The target was the CobQ/CobB/MinD/ParA nucleotide binding domain-containing protein from Pyrobaculum calidifontis.

Target sequence: MPLKAAIGALYATPNVICITSGSKGGTGKTTFAAVAAYVWRSLGVPVRVAKTASAAGFYLVDLPAFRLDDVLFVKILSKCKALIYVVDEDFETLGSVERLHAAVRGEVYGVILNKVFRKPGEVFVKAYKRFGDVYVVPFDEKLAVHRAVGVPPFRVKSPATLAMAEAAVDLLLKNKF

Starting binder, a 66-residue minibinder: MTKEELEKKRKEVVKRLVELFEEALDKGDSDEEQFRLFRQGMKENKAILATYPGNEILQRTLASLK

A model of the two together, with the target as the first chain:
Amino acid sequence: MPLKAAIGALYATPNVICITSGSKGGTGKTTFAAVAAYVWRSLGVPVRVAKTASAAGFYLVDLPAFRLDDVLFVKILSKCKALIYVVDEDFETLGSVERLHAAVRGEVYGVILNKVFRKPGEVFVKAYKRFGDVYVVPFDEKLAVHRAVGVPPFRVKSPATLAMAEAAVDLLLKNKF
Amino acid sequence: MTKEELEKKRKEVVKRLVELFEEALDKGDSDEEQFRLFRQGMKENKAILATYPGNEILQRTLASLK
Repeated sequence: MPLKAAIGALYATPNVICITSGSKGGTGKTTFAAVAAYVWRSLGVPVRVAKTASAAGFYLVDLPAFRLDDVLFVKILSKCKALIYVVDEDFETLGSVERLHAAVRGEVYGVILNKVFRKPGEVFVKAYKRFGDVYVVPFDEKLAVHRAVGVPPFRVKSPATLAMAEAAVDLLLKNKF
Repeated sequence: MTKEELEKKRKEVVKRLVELFEEALDKGDSDEEQFRLFRQGMKENKAILATYPGNEILQRTLASLK
């Protein structure tokens, strides 16, 4: 059986893991999705990054910022087996994710606390730890400008890239996919 | 082995896999070489990886690749 066909049979019912920051954008969800997908594919997992899931396969769905009254994205959210929150040290982001978390019943694999300039603020780590394991990713200018210089984020030599890769490895191993 | 010892070994495996990712990134290795290094790292750590919930998908993929 060809590898692609064998993997398709494994995921005949879509395996959908969703990345979100609730209604607040700009937290680095797309960057983390790209790094995680690369790492997981390198470990042999046939993941695709998508905005929605199709009938079969393994999907990492990079959700745009959305309000809870947005029927389209709420429907996509209902298909998520699990969530990964990608957040920053911004109280608007925290409030947004708190509201989302109170409304959903799905499993949360973890929280990526992104763009941390020095040490993570204890208020944010403590708050997000209520939802799952917290992975701190430092801010790094090289990763922040990767699109402008035409470099995929998983090819950027930075502490931020390595922290995202570590989170991706740990998330894959610690959870049942 | 104790719960504490097992958790320490699991953390070591995660660190090892990230080191292989970093090595490939520093050298500019191809995607194929990155996959080969990860597969080797997984084989070297098979017993500890078997204790992770996520091991099922990794083992199915590894078996398919032979």

Every structure and binding effect described here was computed, and none was measured.

Against the target, the L25E variant was predicted to perform far worse than the starting design, our first incumbent. L25, on the binder's first helix, had rested against R155, V156 and K157 of a target loop. With glutamate there, no reliable bound arrangement emerged. An acid might seem a natural partner for arginine and lysine, but those side chains also have long, greasy stems, and the leucine was probably making use of that nonpolar surface.

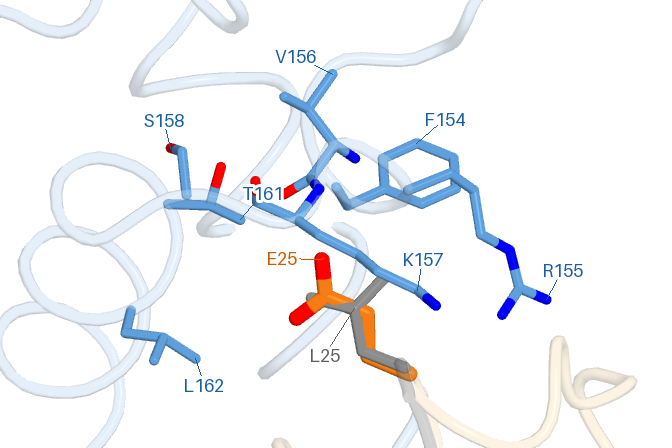
L25E overlaid on the earlier design's pose near target residues F154 to S158, T161 and L162, with the old side chain in gray, the new one in orange and the target's residues in blue. Here and below, any dashes link polar atoms that lie close in one sampled model; the description keeps to bonds found in a majority of the models.

For the L17R variant, the predicted affinity declined sharply. L17, also on the first helix, had packed against V169 on a target helix, and after the swap the binder could not be placed with any confidence. A valine offers nothing to compensate a charge, so arginine was likely a poor match for this hydrophobic spot.

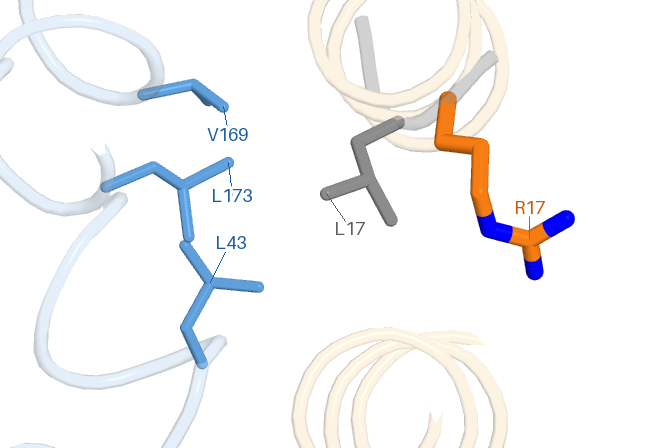
L17R overlaid on the earlier design's pose, beside the target's L43, V169 and L173.

E22A left the binder's modelled hold on the target about as it was. Alanine at this first-helix position still touched the target's L162, as glutamate had. Elsewhere, the binder's P53 lost its contacts with target residues K174 to K176, while its F35 and E56 picked up the target's Y38 and L10, respectively. The acidic group appeared dispensable, but with no gain the incumbent stayed.

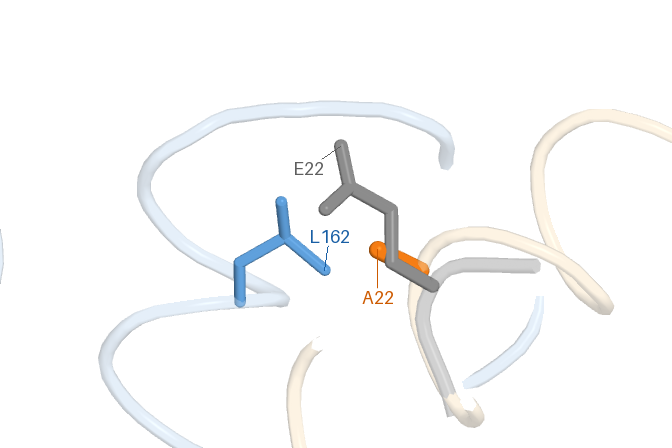
E22A next to the target's L162.

The E22L variant was predicted to perform worse than the incumbent. Leucine looks like a good partner for the target's L162, yet it made no lasting contact with the target, and the binder's L25 also slipped off target V156. Since alanine had been tolerated, the missing charge was an unlikely culprit. The branched side chain may simply have fitted badly.

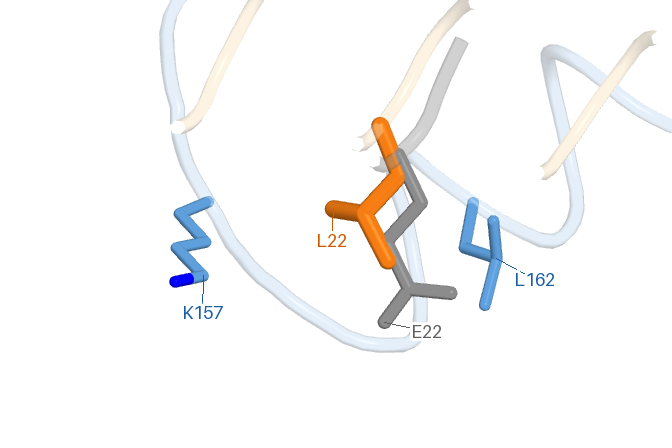
E22L with the target's K157 and L162.

With L17H, the computed affinity fell steeply. The leucine's contact with target V169 gave way, as it had with arginine, to a complex with no dependable pose. Histidine is shorter than arginine and usually neutral, but it is still polar. Together, the two swaps suggested that this position needed a nonpolar side chain.

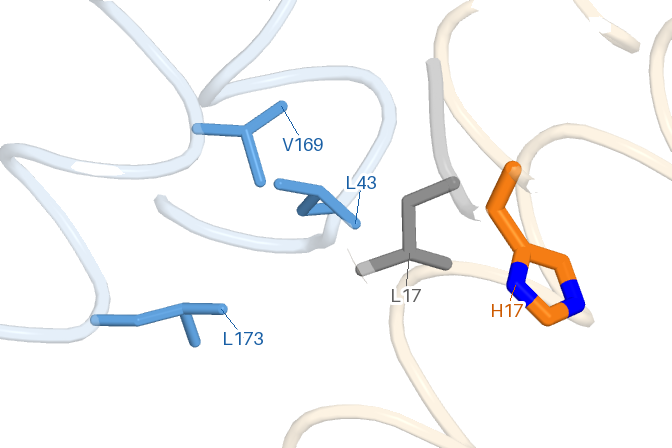
L17H overlaid on the earlier design's pose, with the target's L43, V169 and L173.

L65K left the predicted grip essentially unchanged. L65, near the binder's C terminus, had touched the target's L3, whereas lysine found no stable partner. The binder's I57 also lost touch with target Y11. These contacts seemed to contribute little, and the starting design remained the incumbent.

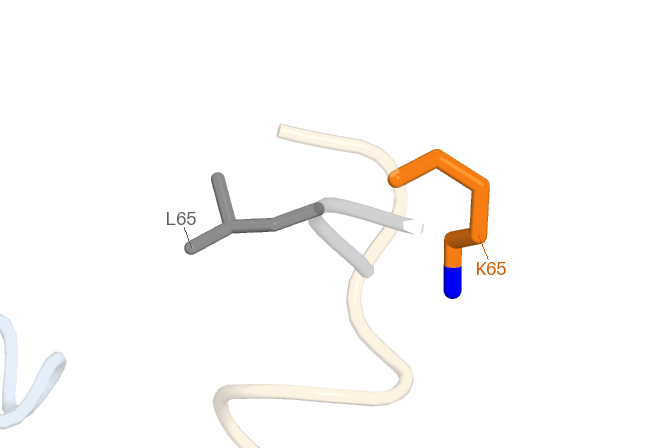
L65K, with the old binder overlaid on the new pose and no target residue near enough to draw.

Against the target, the L25Y variant did worse than the incumbent in the prediction. Of the target's R155, V156 and K157, tyrosine kept only K157. The binder's F21 gained target F154, but its P53 and G54 lost their packing and backbone hydrogen bond to target N175. The large, flat ring may have sat awkwardly against the loop and shifted the binder.

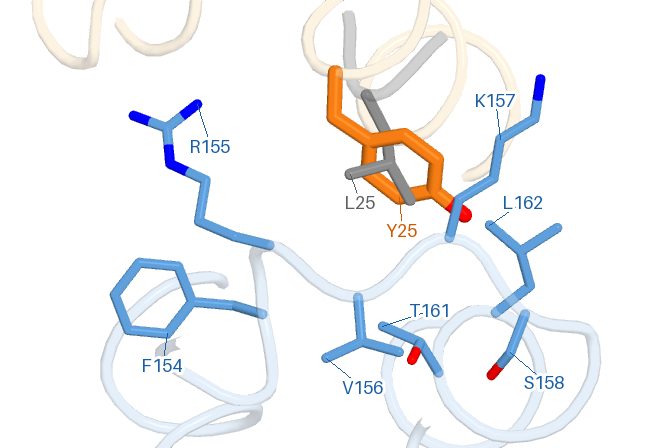
L25Y among the target's F154 to S158, T161 and L162.

For the L25I variant, the predicted affinity improved. Isoleucine packed on the target's R155 and K157, though not on V156. As with tyrosine, the binder's F21 reached target F154 and its P53 left target N175, so those shifts alone could not explain the gain. Isoleucine keeps leucine's size and greasiness but branches closer to the backbone, a shape that perhaps suited the loop better. This variant became the incumbent.

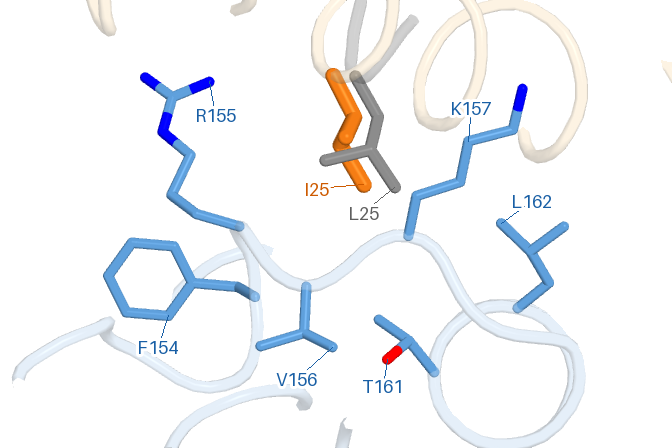
L25I among the target's F154 to K157, T161 and L162.

I25A loosened the modelled hold relative to the new incumbent. Where isoleucine had rested on the target's R155 and K157, alanine only grazed R155. The binder's D31 also lost its hydrogen bond and packing with target Y38. Being nonpolar was apparently not enough at position 25: the side chain also needed the bulk to reach the loop. Isoleucine stayed.

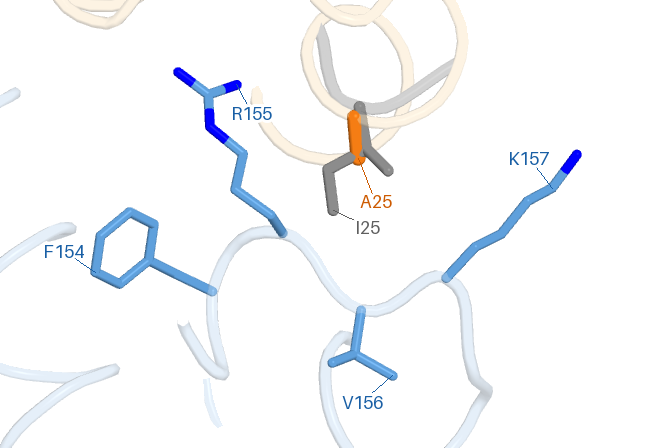
I25A beside the target's F154, R155, V156 and K157.

The M42Y variant was expected to bind less well than the incumbent. M42, on the binder's second helix, had packed against the target's L43, and tyrosine failed to keep any consistent contact. The binder gained contacts with target S42 and L3, but its I25, D29 and D31 lost interactions with target K157, R155 and Y38, respectively. A flexible methionine can mold itself around a leucine in a way that a rigid ring probably could not.

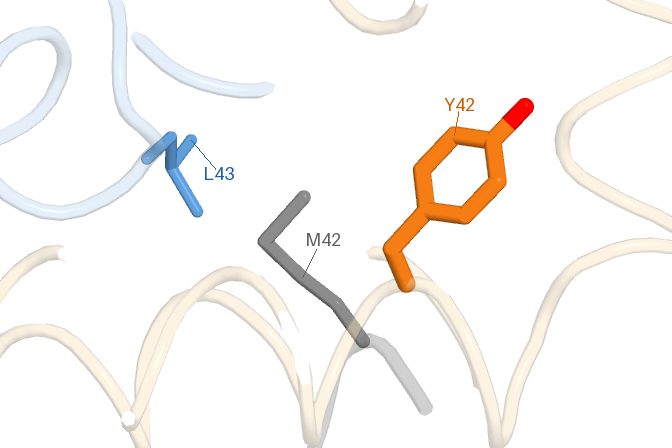
M42Y next to the target's L43.

For the D26R variant, the computed affinity held steady. D26, at the end of the binder's first helix, had packed on the target's K157 and formed a salt bridge with it, while arginine only brushed that lysine. Reversing the charge at no clear cost suggested that the bridge was worth little, as is common for ion pairs exposed to water. The incumbent kept its aspartate.

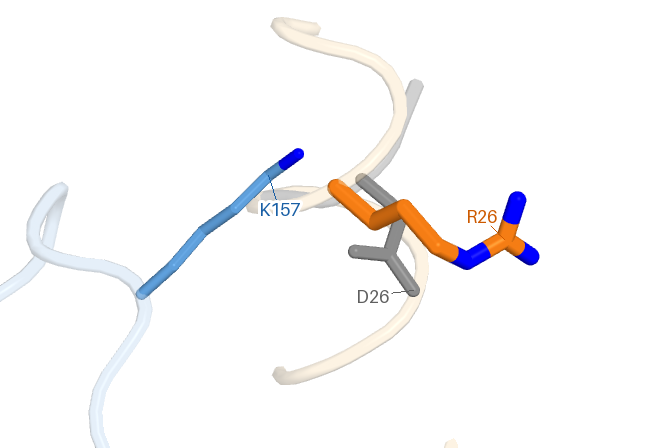
D26R next to the target's K157.

Y52F tightened the predicted hold on the target. In the loop after the binder's second helix, both the old and new rings packed on the target's L173 and K174. Elsewhere, the binder's N55 gained a backbone hydrogen bond to target L172, and its E22 gained packing and a salt bridge with target K157. Dropping the hydroxyl may have let the ring settle more comfortably against nonpolar surface, although its unchanged partners left the cause uncertain. Y52F joined L25I in the incumbent.

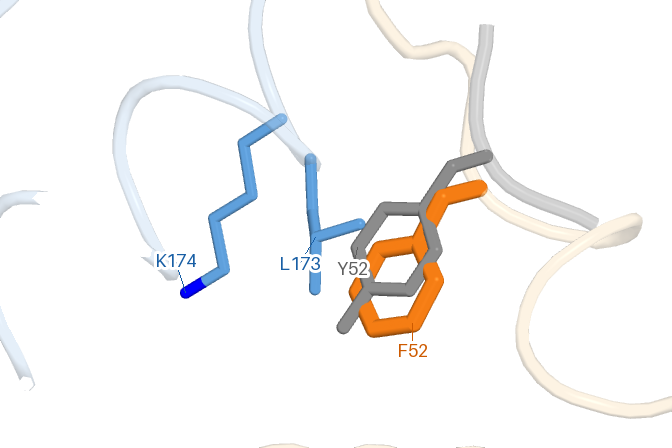
Y52F beside the target's L173 and K174.

Against the target, the D31Y variant was predicted to fall short of the incumbent. D31, early in the binder's second helix, had packed on and hydrogen bonded to the target's Y38, and had formed a salt bridge with target R155. Tyrosine packed on target Y38 and R41 but made neither polar interaction, while other packing contacts came and went across the interface. The extra ring surface apparently did not repay the loss of a small, well-placed acid.

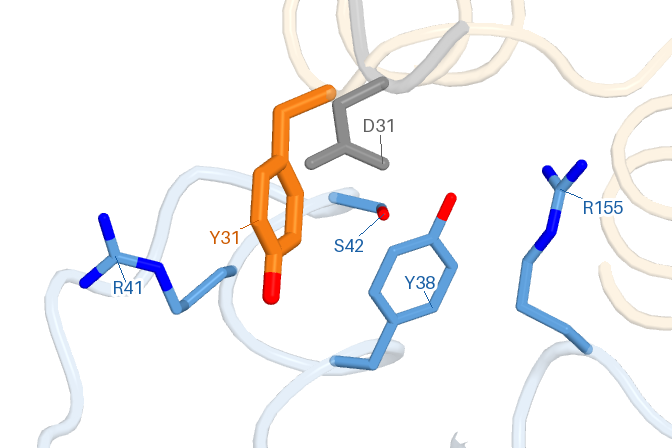
D31Y among the target's Y38, R41, S42 and R155.

With D29Q, the predicted affinity stayed about level. Residue 29, in the loop between the binder's first two helices, made a backbone hydrogen bond to the target's R155 both before and after the swap. A bond made through the backbone can survive a change of side chain, which probably explained the tolerance. A few contacts elsewhere lapsed, including binder E22 packing on target K157, and the swap was not kept.

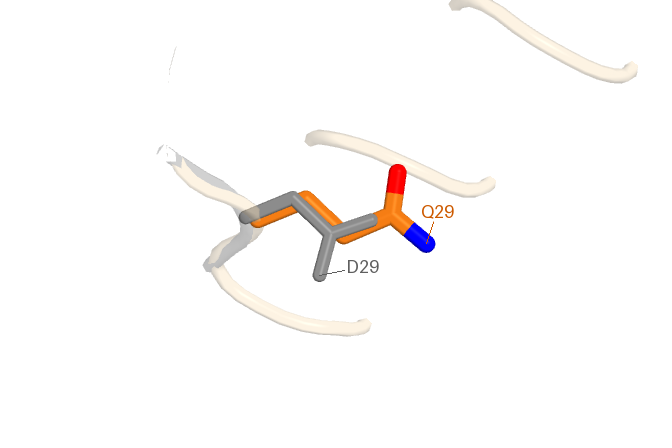
D29Q, with no target residue near enough to draw.

G28S strengthened the binder's modelled hold. The glycine, in that same loop, had made no regular contact with the target, whereas serine hydrogen bonded to target R155 through both backbone and side chain. Farther away, the binder's R10 gained a salt bridge with target D170 and packing on L173, though it also came near the like-charged K174. The binder's F21 lost target F154, T161 and L162. The new bonds to the arginine plausibly drove the gain, but the wider rearrangement may have contributed too. The swap was kept.

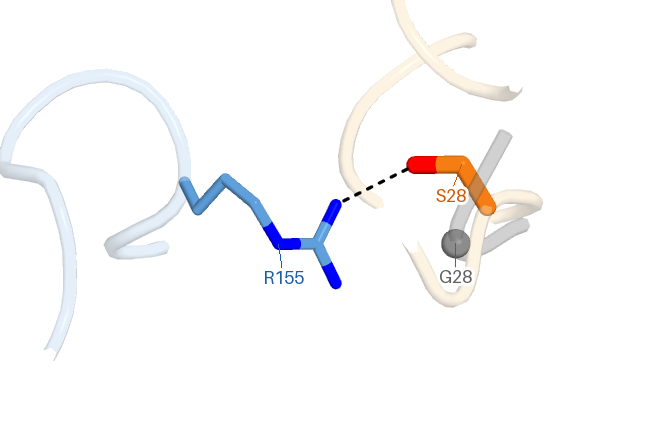
G28S next to the target's R155.

The best design overall thus carried L25I, G28S and Y52F. It was predicted to bind far better than the start, with a confidently modelled interface.

Final sequence: MTKEELEKKRKEVVKRLVELFEEAIDKSDSDEEQFRLFRQGMKENKAILATFPGNEILQRTLASLK

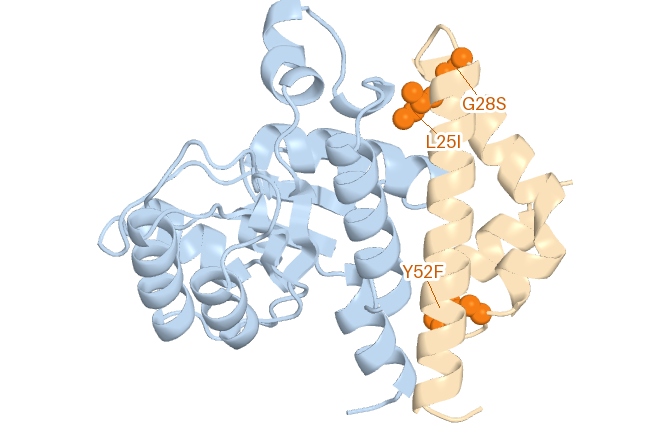
The whole final complex, with the target in pale blue, the binder in pale orange and the side chains that differ from the start as orange spheres.

Taken together, the predictions favored a binder that covered the target's helical surface around L43, V169 and L173 with well-fitting nonpolar side chains. That meant leucine at binder position 17, flexible methionine at 42 and phenylalanine rather than tyrosine at 52. The binder's F21 and F38 also packed on the target's helices, but neither was varied. Against the target's R155 to K157 loop, binder position 25 did best with a medium-sized aliphatic residue, isoleucine ahead of leucine.

Nearby, the predictions favored small polar residues: serine at binder position 28, bonding to target R155, and aspartate at 31, beside target Y38, although its salt bridge to R155 was absent from the final model. Binder positions 26, 29 and 65 tolerated the swaps tried, and 22 accepted alanine but not leucine. The changes to avoid, by these predictions, were tyrosine at 25, 31 or 42, alanine at 25 and, above all, charged or polar side chains in place of the hydrophobic ones at 17 and 25.